Designing a minibinder for CbpM

The target is the chaperone modulatory protein CbpM from Alphaproteobacteria. Its binding site is mostly helical, a hydrophobic surface rich in leucine and valine and bordered by charged and polar side chains.

Target sequence: MMRVDEIVEQIETLQRSDLDAWISEALISPQEDAGTLFFSEMECARIRLICTLHYELEIDAETVPVVLSLVDQLHQTRQRLLKLTAAVAAQDKAVQAAILAAIDLGDGIDEKS

The starting design is a 71-residue minibinder with two helices: QEEEEEEEEEEAYAEFAEILKIVIMIIAAPKGGGEDKKERRKKFARFKKYFKEYYLARIKADIERRRRRRQ

Computed backbone of the complex, before any changes:
């Protein structure tokens, strides 16, 4: 956990006005504890990534959210895949074999509502 | 068990980084057409470092969240 003012001091390139803008845009989300705003270790790492994108790679402020969205979507997709894989691994061999056979027969299965 | 989990995370990171590398290279295309390839590679290496740190921190947070639910 790190206070908002501490991370601005720690990251030399980080401008407070940019940090505030990212909070208002929900690109990063501080936590509140006893009236003080903090960033978790995960959010601190996210802020360092954003700083690299914006200040070092010179990615426009309008484009940074798009890059972050792609990063988040890829992570979420991977986590969903790992969760599904673990669920399959917990099944009997007969069920696993049936699933693998279905994958070989088909392409991506479209879900119908 | 921990060792197997770390290896899976490293493999997933490698696949993920390949996709993001392509996207970042397109978005951060040289402006003005004069940027040195060496300088661009250094910038991208720093991006990969911080992306890896964020990715692993996010995985660690997920693991800790799961452990708390069992307490």
């Amino acid at each position: 956990m790190m206070r908002v003012d501490e991370i601005v001091e720690q990251i030399e390139t980080l401008q407070r006005s940019d940090l505030d803008a990212w909070i208002s845009e929900a690109l990063i989300s501080p936590q509140e504890d006893a009236g003080t705003l903090f960033f978790s270790e995960m959010e601190c790492a996210r802020i360092r990534l954003i700083c690299t994108l914006h200040y070092e790679l010179e990615i426009d402020a309008e484009t940074v959210p798009v890059v972050l969205s792609l990063v988040d979507q890829l992570h979420q997709t991977r986590q969903r895949l790992l969760k599904l894989t673990a669920a399959v691994a917990a099944q009997d061999k007969a069920v696993q074999a049936a699933i693998l056979a279905a994958i070989d027969l088909g392409d991506g299965i479209d879900e119908k509502s | 068990q921990e060792e197997e989990e770390e290896e899976e995370e490293e493999e997933a990171y490698a696949e993920f980084a390949e996709i993001l590398k392509i996207v970042i290279m397109i978005i951060a295309a040289p402006k003005g057409g004069g940027e040195d390839k060496k300088e661009r590679r250094k910038k991208f290496a720093r991006f990969k470092k911080y992306f890896k740190e964020y990715y692993l921190a996010r995985i660690k947070a997920d693991i800790e969240r799961r452990r708390r639910r069992r307490q």

All structures and binding effects described here are computed, and none has been measured.

At the start, the binder's first helix lays Phe16, Leu20, Ile24 and Ile27 against target Leu74, Val71, Val67 and Ile59, respectively. Its second helix presents aromatic residues flanked by arginines. Every mutation is made in the binder, on the best design so far, called the template.

What does Lys60Gln, in the second helix, do in round 1? Predicted affinity stays about level. Lys60 has no steady target partner, so there may be little to lose, although the glutamine cannot be placed reliably.

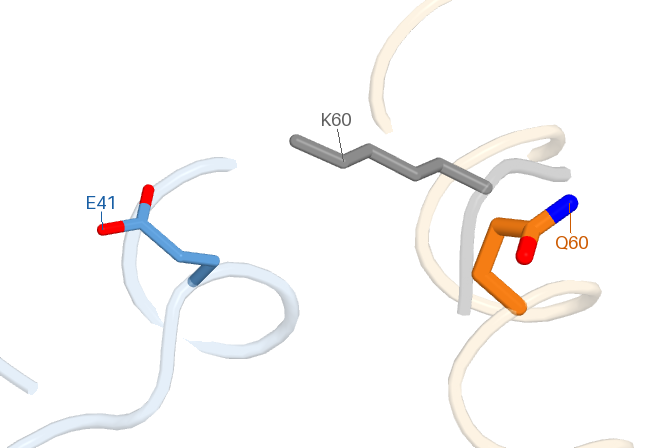
Lys60Gln is shown near target Glu41, with the old side chain gray, the new one orange and target residues blue. Dashes in these pictures mark polar contacts in a single prediction; only those that persist from model to model count as bonds in the text.

How do Lys43Tyr and Glu53Ser, both in the second helix, fare together? The modelled interaction gets weaker. Lys43 rests against target Leu57, while Glu53 only grazes target Ala45. The new arrangement is uncertain, and neither mutation can be blamed alone.

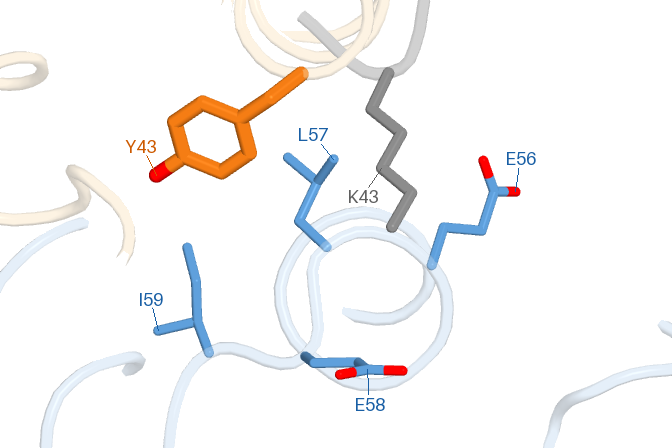
Lys43Tyr is shown with target Glu56, Leu57, Glu58 and Ile59.

What about Lys43Gln by itself? It is expected to leave affinity much the same. The lysine's packing against target Leu57 gives way to light contact with Thr52, Glu56 and Leu57, and binder Phe16 picks up target Arg78. A positive charge here seems dispensable.

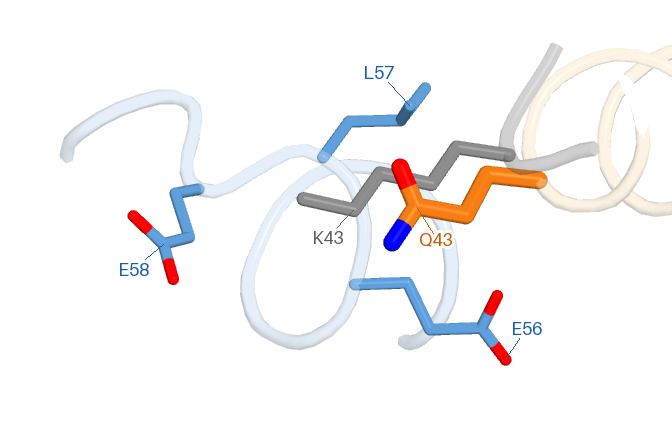
Lys43Gln appears beside target Glu56, Leu57 and Glu58.

Does pairing Arg46Leu with Phe51Gln in the second helix matter? The modelled interaction hardly changes. In the template, binder Arg46 forms a salt bridge with target Glu56, and Phe51 covers target Leu49 and Val71. Both look useful, and without a dependable pose for the variant, the contacts do not explain this tolerance.

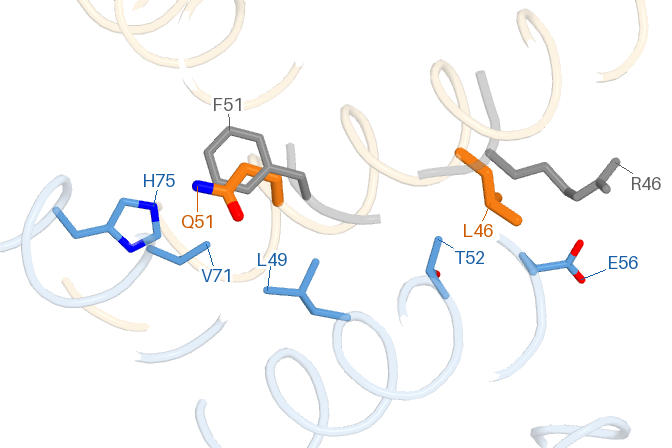
Arg46Leu and Phe51Gln are shown with target Leu49, Thr52, Glu56, Val71 and His75.

What follows in round 5 from Ile19Val in the first helix and Phe44Leu in the second? Computed binding holds roughly steady. Ile19 has no lasting contact, and Phe44 just brushes target Leu57. Their replacements are not placed with confidence, but both remain hydrophobic, which may make them easy to accommodate.

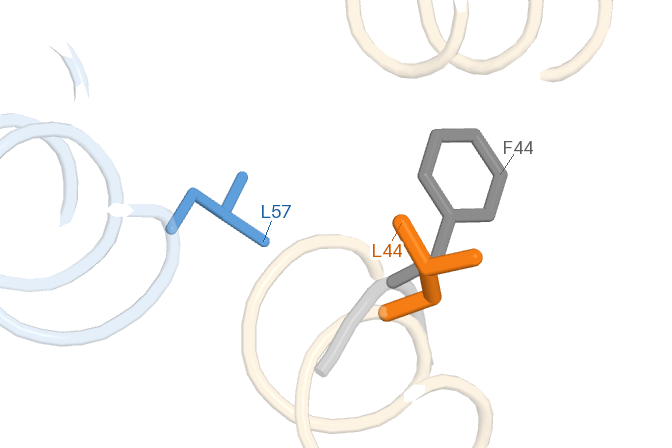
Phe44Leu appears next to target Leu57.

What if Phe16Val and Ile59Ala shorten a side chain on each helix? Little change in affinity is expected. Valine still reaches target Leu74 as the phenylalanine does, whereas alanine keeps only a trace of the isoleucine's contact with target His75.

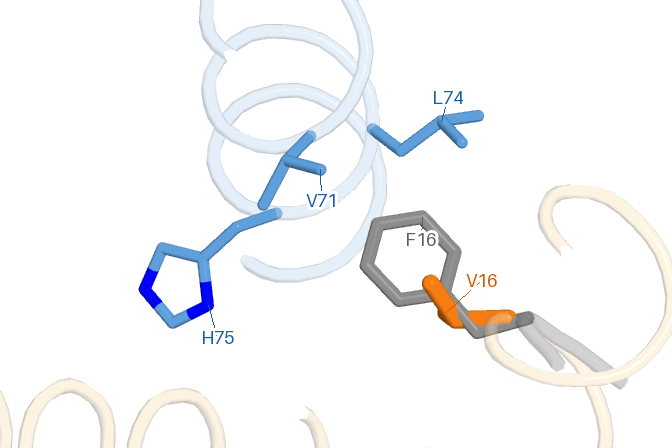
Phe16Val is shown with target Val71, Leu74 and His75.

How does the second helix take Tyr55Asp? The modelled interaction is about as strong as before. Tyr55 only skims target His75 and Arg78. An aspartate could in principle pair with that arginine, but its position is too uncertain to say.

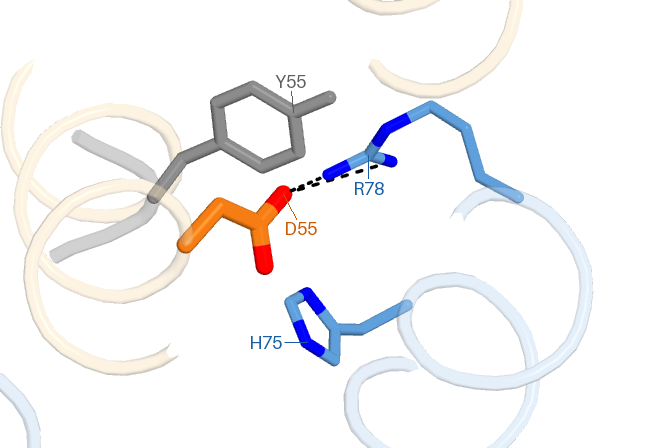
Tyr55Asp appears with target His75 and Arg78.

What comes of Tyr54Phe with Asp62Tyr, on the same helix, in round 8? The pair is expected to reduce affinity. Tyr54 sits among target Met42, Ala45, Arg46, Leu49 and Val71, with hydrogen bonds to Arg46 and Asp72, while binder Asp62 lightly touches target His75 and Gln79. The lost hydroxyl or the added bulk at 62 could be responsible, but no reliable pose settles it.

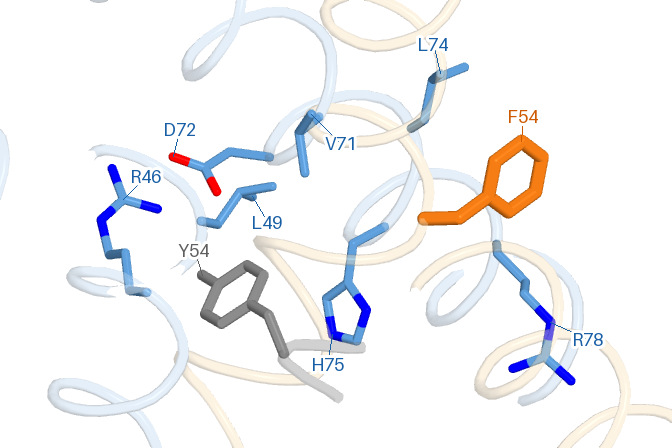
Tyr54Phe, laid onto the earlier design's pose, is shown with target residues including Arg46, Leu49, Val71 and Asp72.

And if Arg46Tyr and Arg58Thr replace two second-helix arginines? Predicted binding weakens. In the template they form salt bridges with target Glu56 and Asp72, respectively, and Arg58 also hydrogen-bonds to target His75. The variant's geometry is unclear, but neutral side chains cannot keep those bridges, a plausible cost.

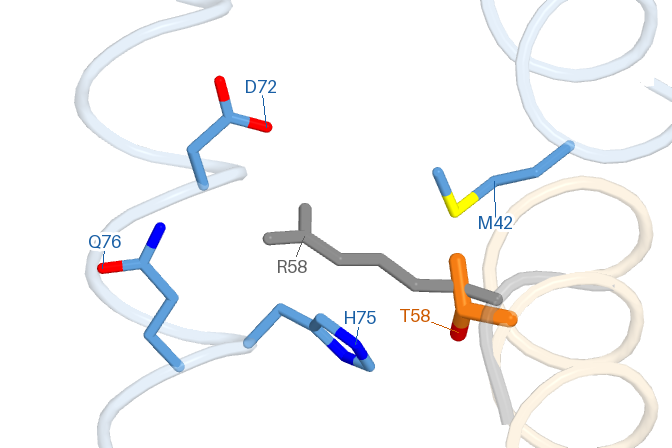
Arg58Thr is shown with target Met42, Asp72, His75 and Gln76.

Where do Lys43Arg and Ala57Ile lead in round 10? They give a weaker modelled interaction, so the starting design remains the template. Lys43 lies against target Leu57, and Ala57 against target Met42. Larger side chains might crowd these second-helix contacts, though neither can be located confidently.

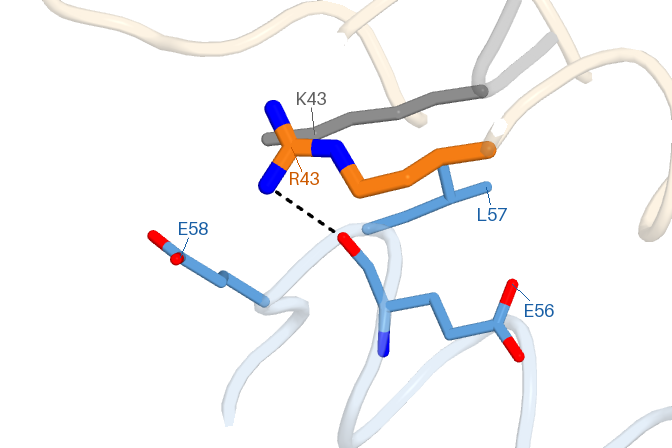
Lys43Arg appears beside target Glu56, Leu57 and Glu58.

What happens when Tyr50Ala accompanies Tyr54Phe, one helical turn away? The modelled interaction gets much stronger, and this design becomes the template. Tyr50 leans on target Arg48, whereas Ala50 meets target Leu49. Phe54 gives up the tyrosine's hydrogen bonds but stays against target Met42, Ala45, Arg46 and Leu49, and binder Ile24 gains target Ile59. Less bulk may let the helix settle onto the hydrophobic surface. Since Tyr54Phe also features in the weaker design of round 8, the credit belongs to the pair.

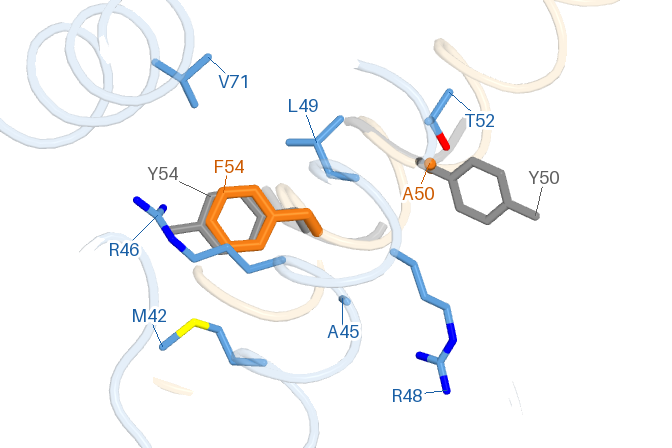
Tyr50Ala and Tyr54Phe are shown with target residues including Met42, Ala45, Arg46, Arg48 and Leu49.

How does this template respond to Ile24Val and Arg58Met? A large drop in affinity is predicted. In the first helix, residue 24 trades target Ile59 and Val67 for Leu53. Met58 lies against target Met42 and His75 but cannot reproduce the arginine's salt bridge to Asp72.

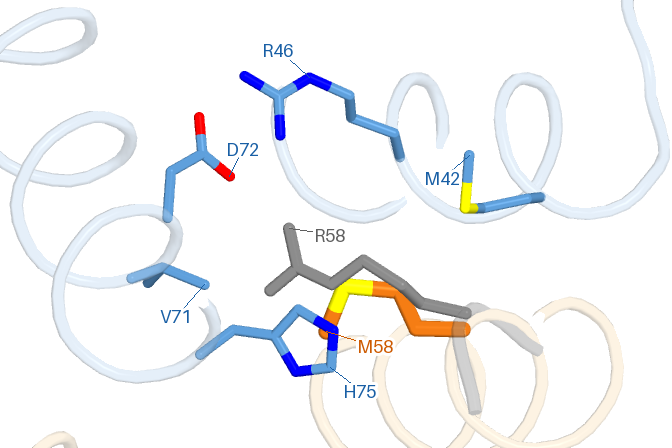
Arg58Met is shown with target Met42, Arg46, Val71, Asp72 and His75.

Does Lys31Gln, in the binder's loop, make a difference? It is expected to reduce affinity. Neither side chain contacts the target steadily. Binder Ile24 loses its contact with target Ile59, so the effect may be indirect, but its cause is unclear.

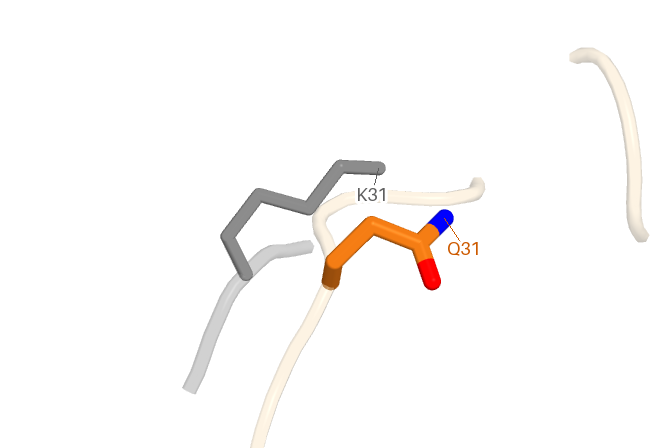
Lys31Gln is shown with no target residue close enough to draw.

What do Ala12Gly and Arg58Met bring in round 14? The modelled interaction becomes far weaker. Residue 12 only grazes target Arg78 in either form, though glycine may loosen the first helix. The bridge to target Asp72 disappears, and binder Ile24 and Ile27 both let go of target Ile59. New contacts with target Leu74 and Arg78 apparently do not compensate.

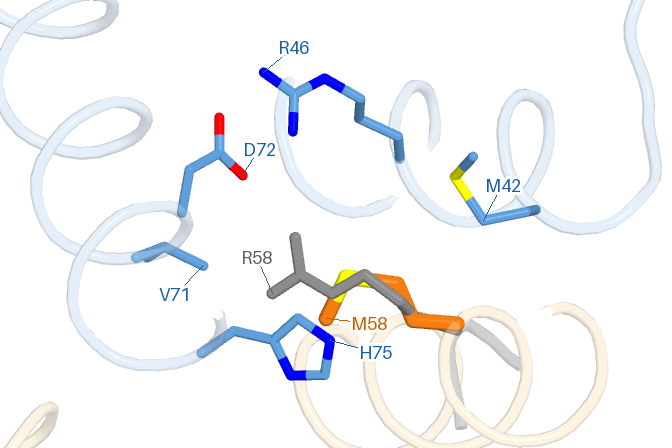
Arg58Met appears among target residues including Met42, Asp72 and His75.

What if Arg58Met comes with Arg40Gln, earlier in the second helix? Predicted affinity falls sharply. Position 40 has no steady partner before or after, while Met58 again offers packing in place of a salt bridge. Other contacts shift too, but the recurring loss points toward position 58.

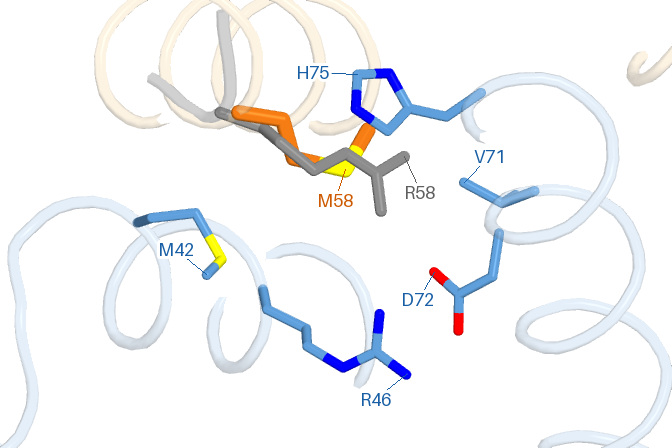
Target residues including Arg46, Asp72 and His75 are drawn around Arg58Met.

What does Ile59Ala do alone in round 16? It is expected to enhance affinity and is carried into the template. Binder Ile59 brushes target His75 and Gln79, while alanine has no steady contact. Elsewhere, binder Phe16 and Leu20 gain packing against target Arg78 and Leu74, respectively, and Tyr55 hydrogen-bonds to Arg78, although Ile24 loses target Ile59. Trimming may let neighbours settle, but the unchanged result of round 6 suggests that this depends on context.

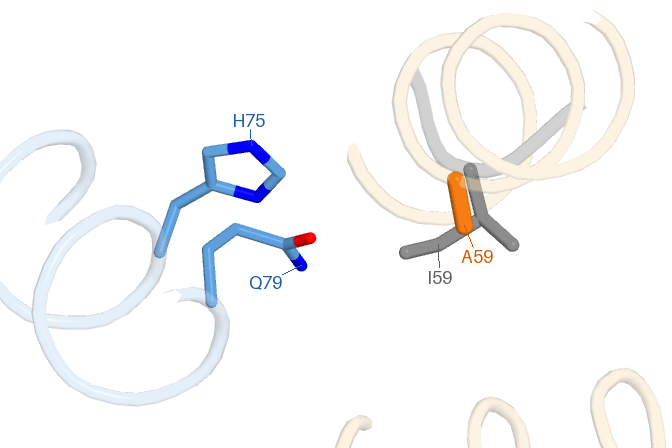
Ile59Ala is shown with target His75 and Gln79.

How do Phe16Asn and Asp62Ser, one on each helix, turn out? The modelled interaction gets stronger, and both join the template. Asn16 keeps the phenylalanine's contact with target Leu74 but not Arg78. Ser62 only skims target His75 and Gln79, where aspartate hydrogen-bonds to His75. Binder Ile19 and Ala28 now reach target Leu74 and Leu57, while Leu20 loses target Val71 and Tyr55 its hydrogen bond. A better seating of the first helix could explain the gain, though neither mutation is tested alone.

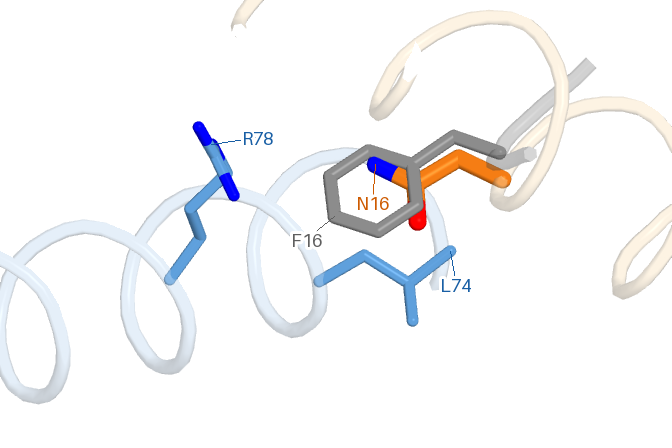
Phe16Asn appears with target Leu74 and Arg78.

What is the effect of Glu3Ala with Arg58Met? They are expected to reduce affinity greatly. Residue 3, near the binder's amino terminus, has no steady contact either way. Met58 preserves the packing against target Met42 and His75 but loses the Asp72 salt bridge and the His75 hydrogen bond, suggesting that packing alone is insufficient.

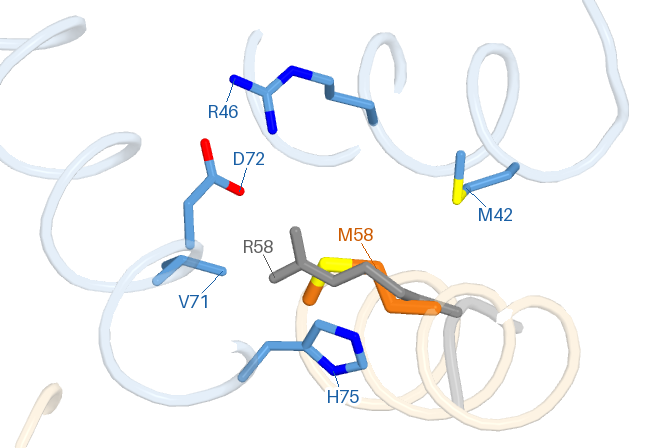
Arg58Met is drawn beside target residues including Met42, Asp72 and His75.

And how do Ile24Val and Arg58Met behave on the current template? The modelled interaction is much weaker. Val24 settles against target Leu53, which Ile24 only brushes, but Met58 again lacks the arginine's polar links to target Asp72 and His75.

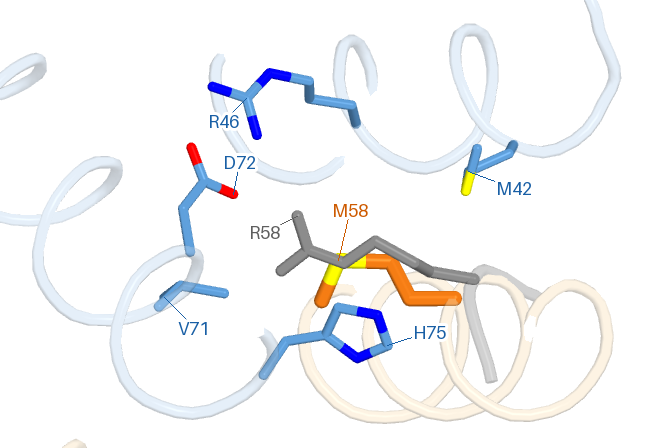
Arg58Met appears with target Met42, Arg46, Val71, Asp72 and His75.

The best design is that of round 17, which carries Phe16Asn, Tyr50Ala, Tyr54Phe, Ile59Ala and Asp62Ser. Its interface is modelled with confidence, and its predicted binding is far stronger than that of the start.

Final sequence: QEEEEEEEEEEAYAENAEILKIVIMIIAAPKGGGEDKKERRKKFARFKKAFKEFYLARAKASIERRRRRRQ

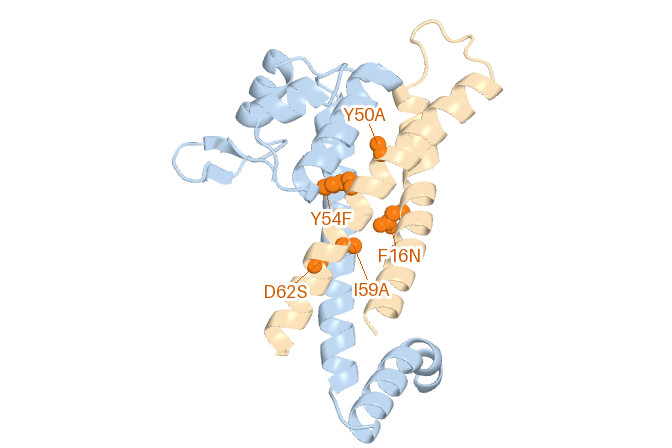
The final complex is shown with the target pale blue, the binder pale orange and side chains that differ from the start as orange spheres.

For this target, the predictions favor a hydrophobic centre. On the binder's second helix, Phe47, Phe51 and Phe54 together cover target Met42, Leu49, Leu53 and Val71, with small alanines at 50 and 57 alongside. On the first, Ile19, Leu20, Ile27 and Ala28 supply aliphatic contacts to target Leu74, Leu70, Ile59 and Leu57. Smaller side chains suit binder positions 16, 59 and 62 in this setting, though only the change at 59 is tested alone.

Around that centre, the predictions favor complementary polar groups, above all binder Arg58 facing target Asp72 and His75, despite the like charge of target Arg46 nearby. Arg58 is never mutated alone, but every design without it has weaker predicted binding. Binder Glu9 and Arg46 add salt bridges to target Arg78 and Glu56, and binder Arg66 hydrogen-bonds to target Gln79. The main thing to avoid is a neutral replacement such as methionine at 58. The predictions also favor keeping Lys31 in the loop and, more tentatively, avoiding added bulk at 43, 57 and 62.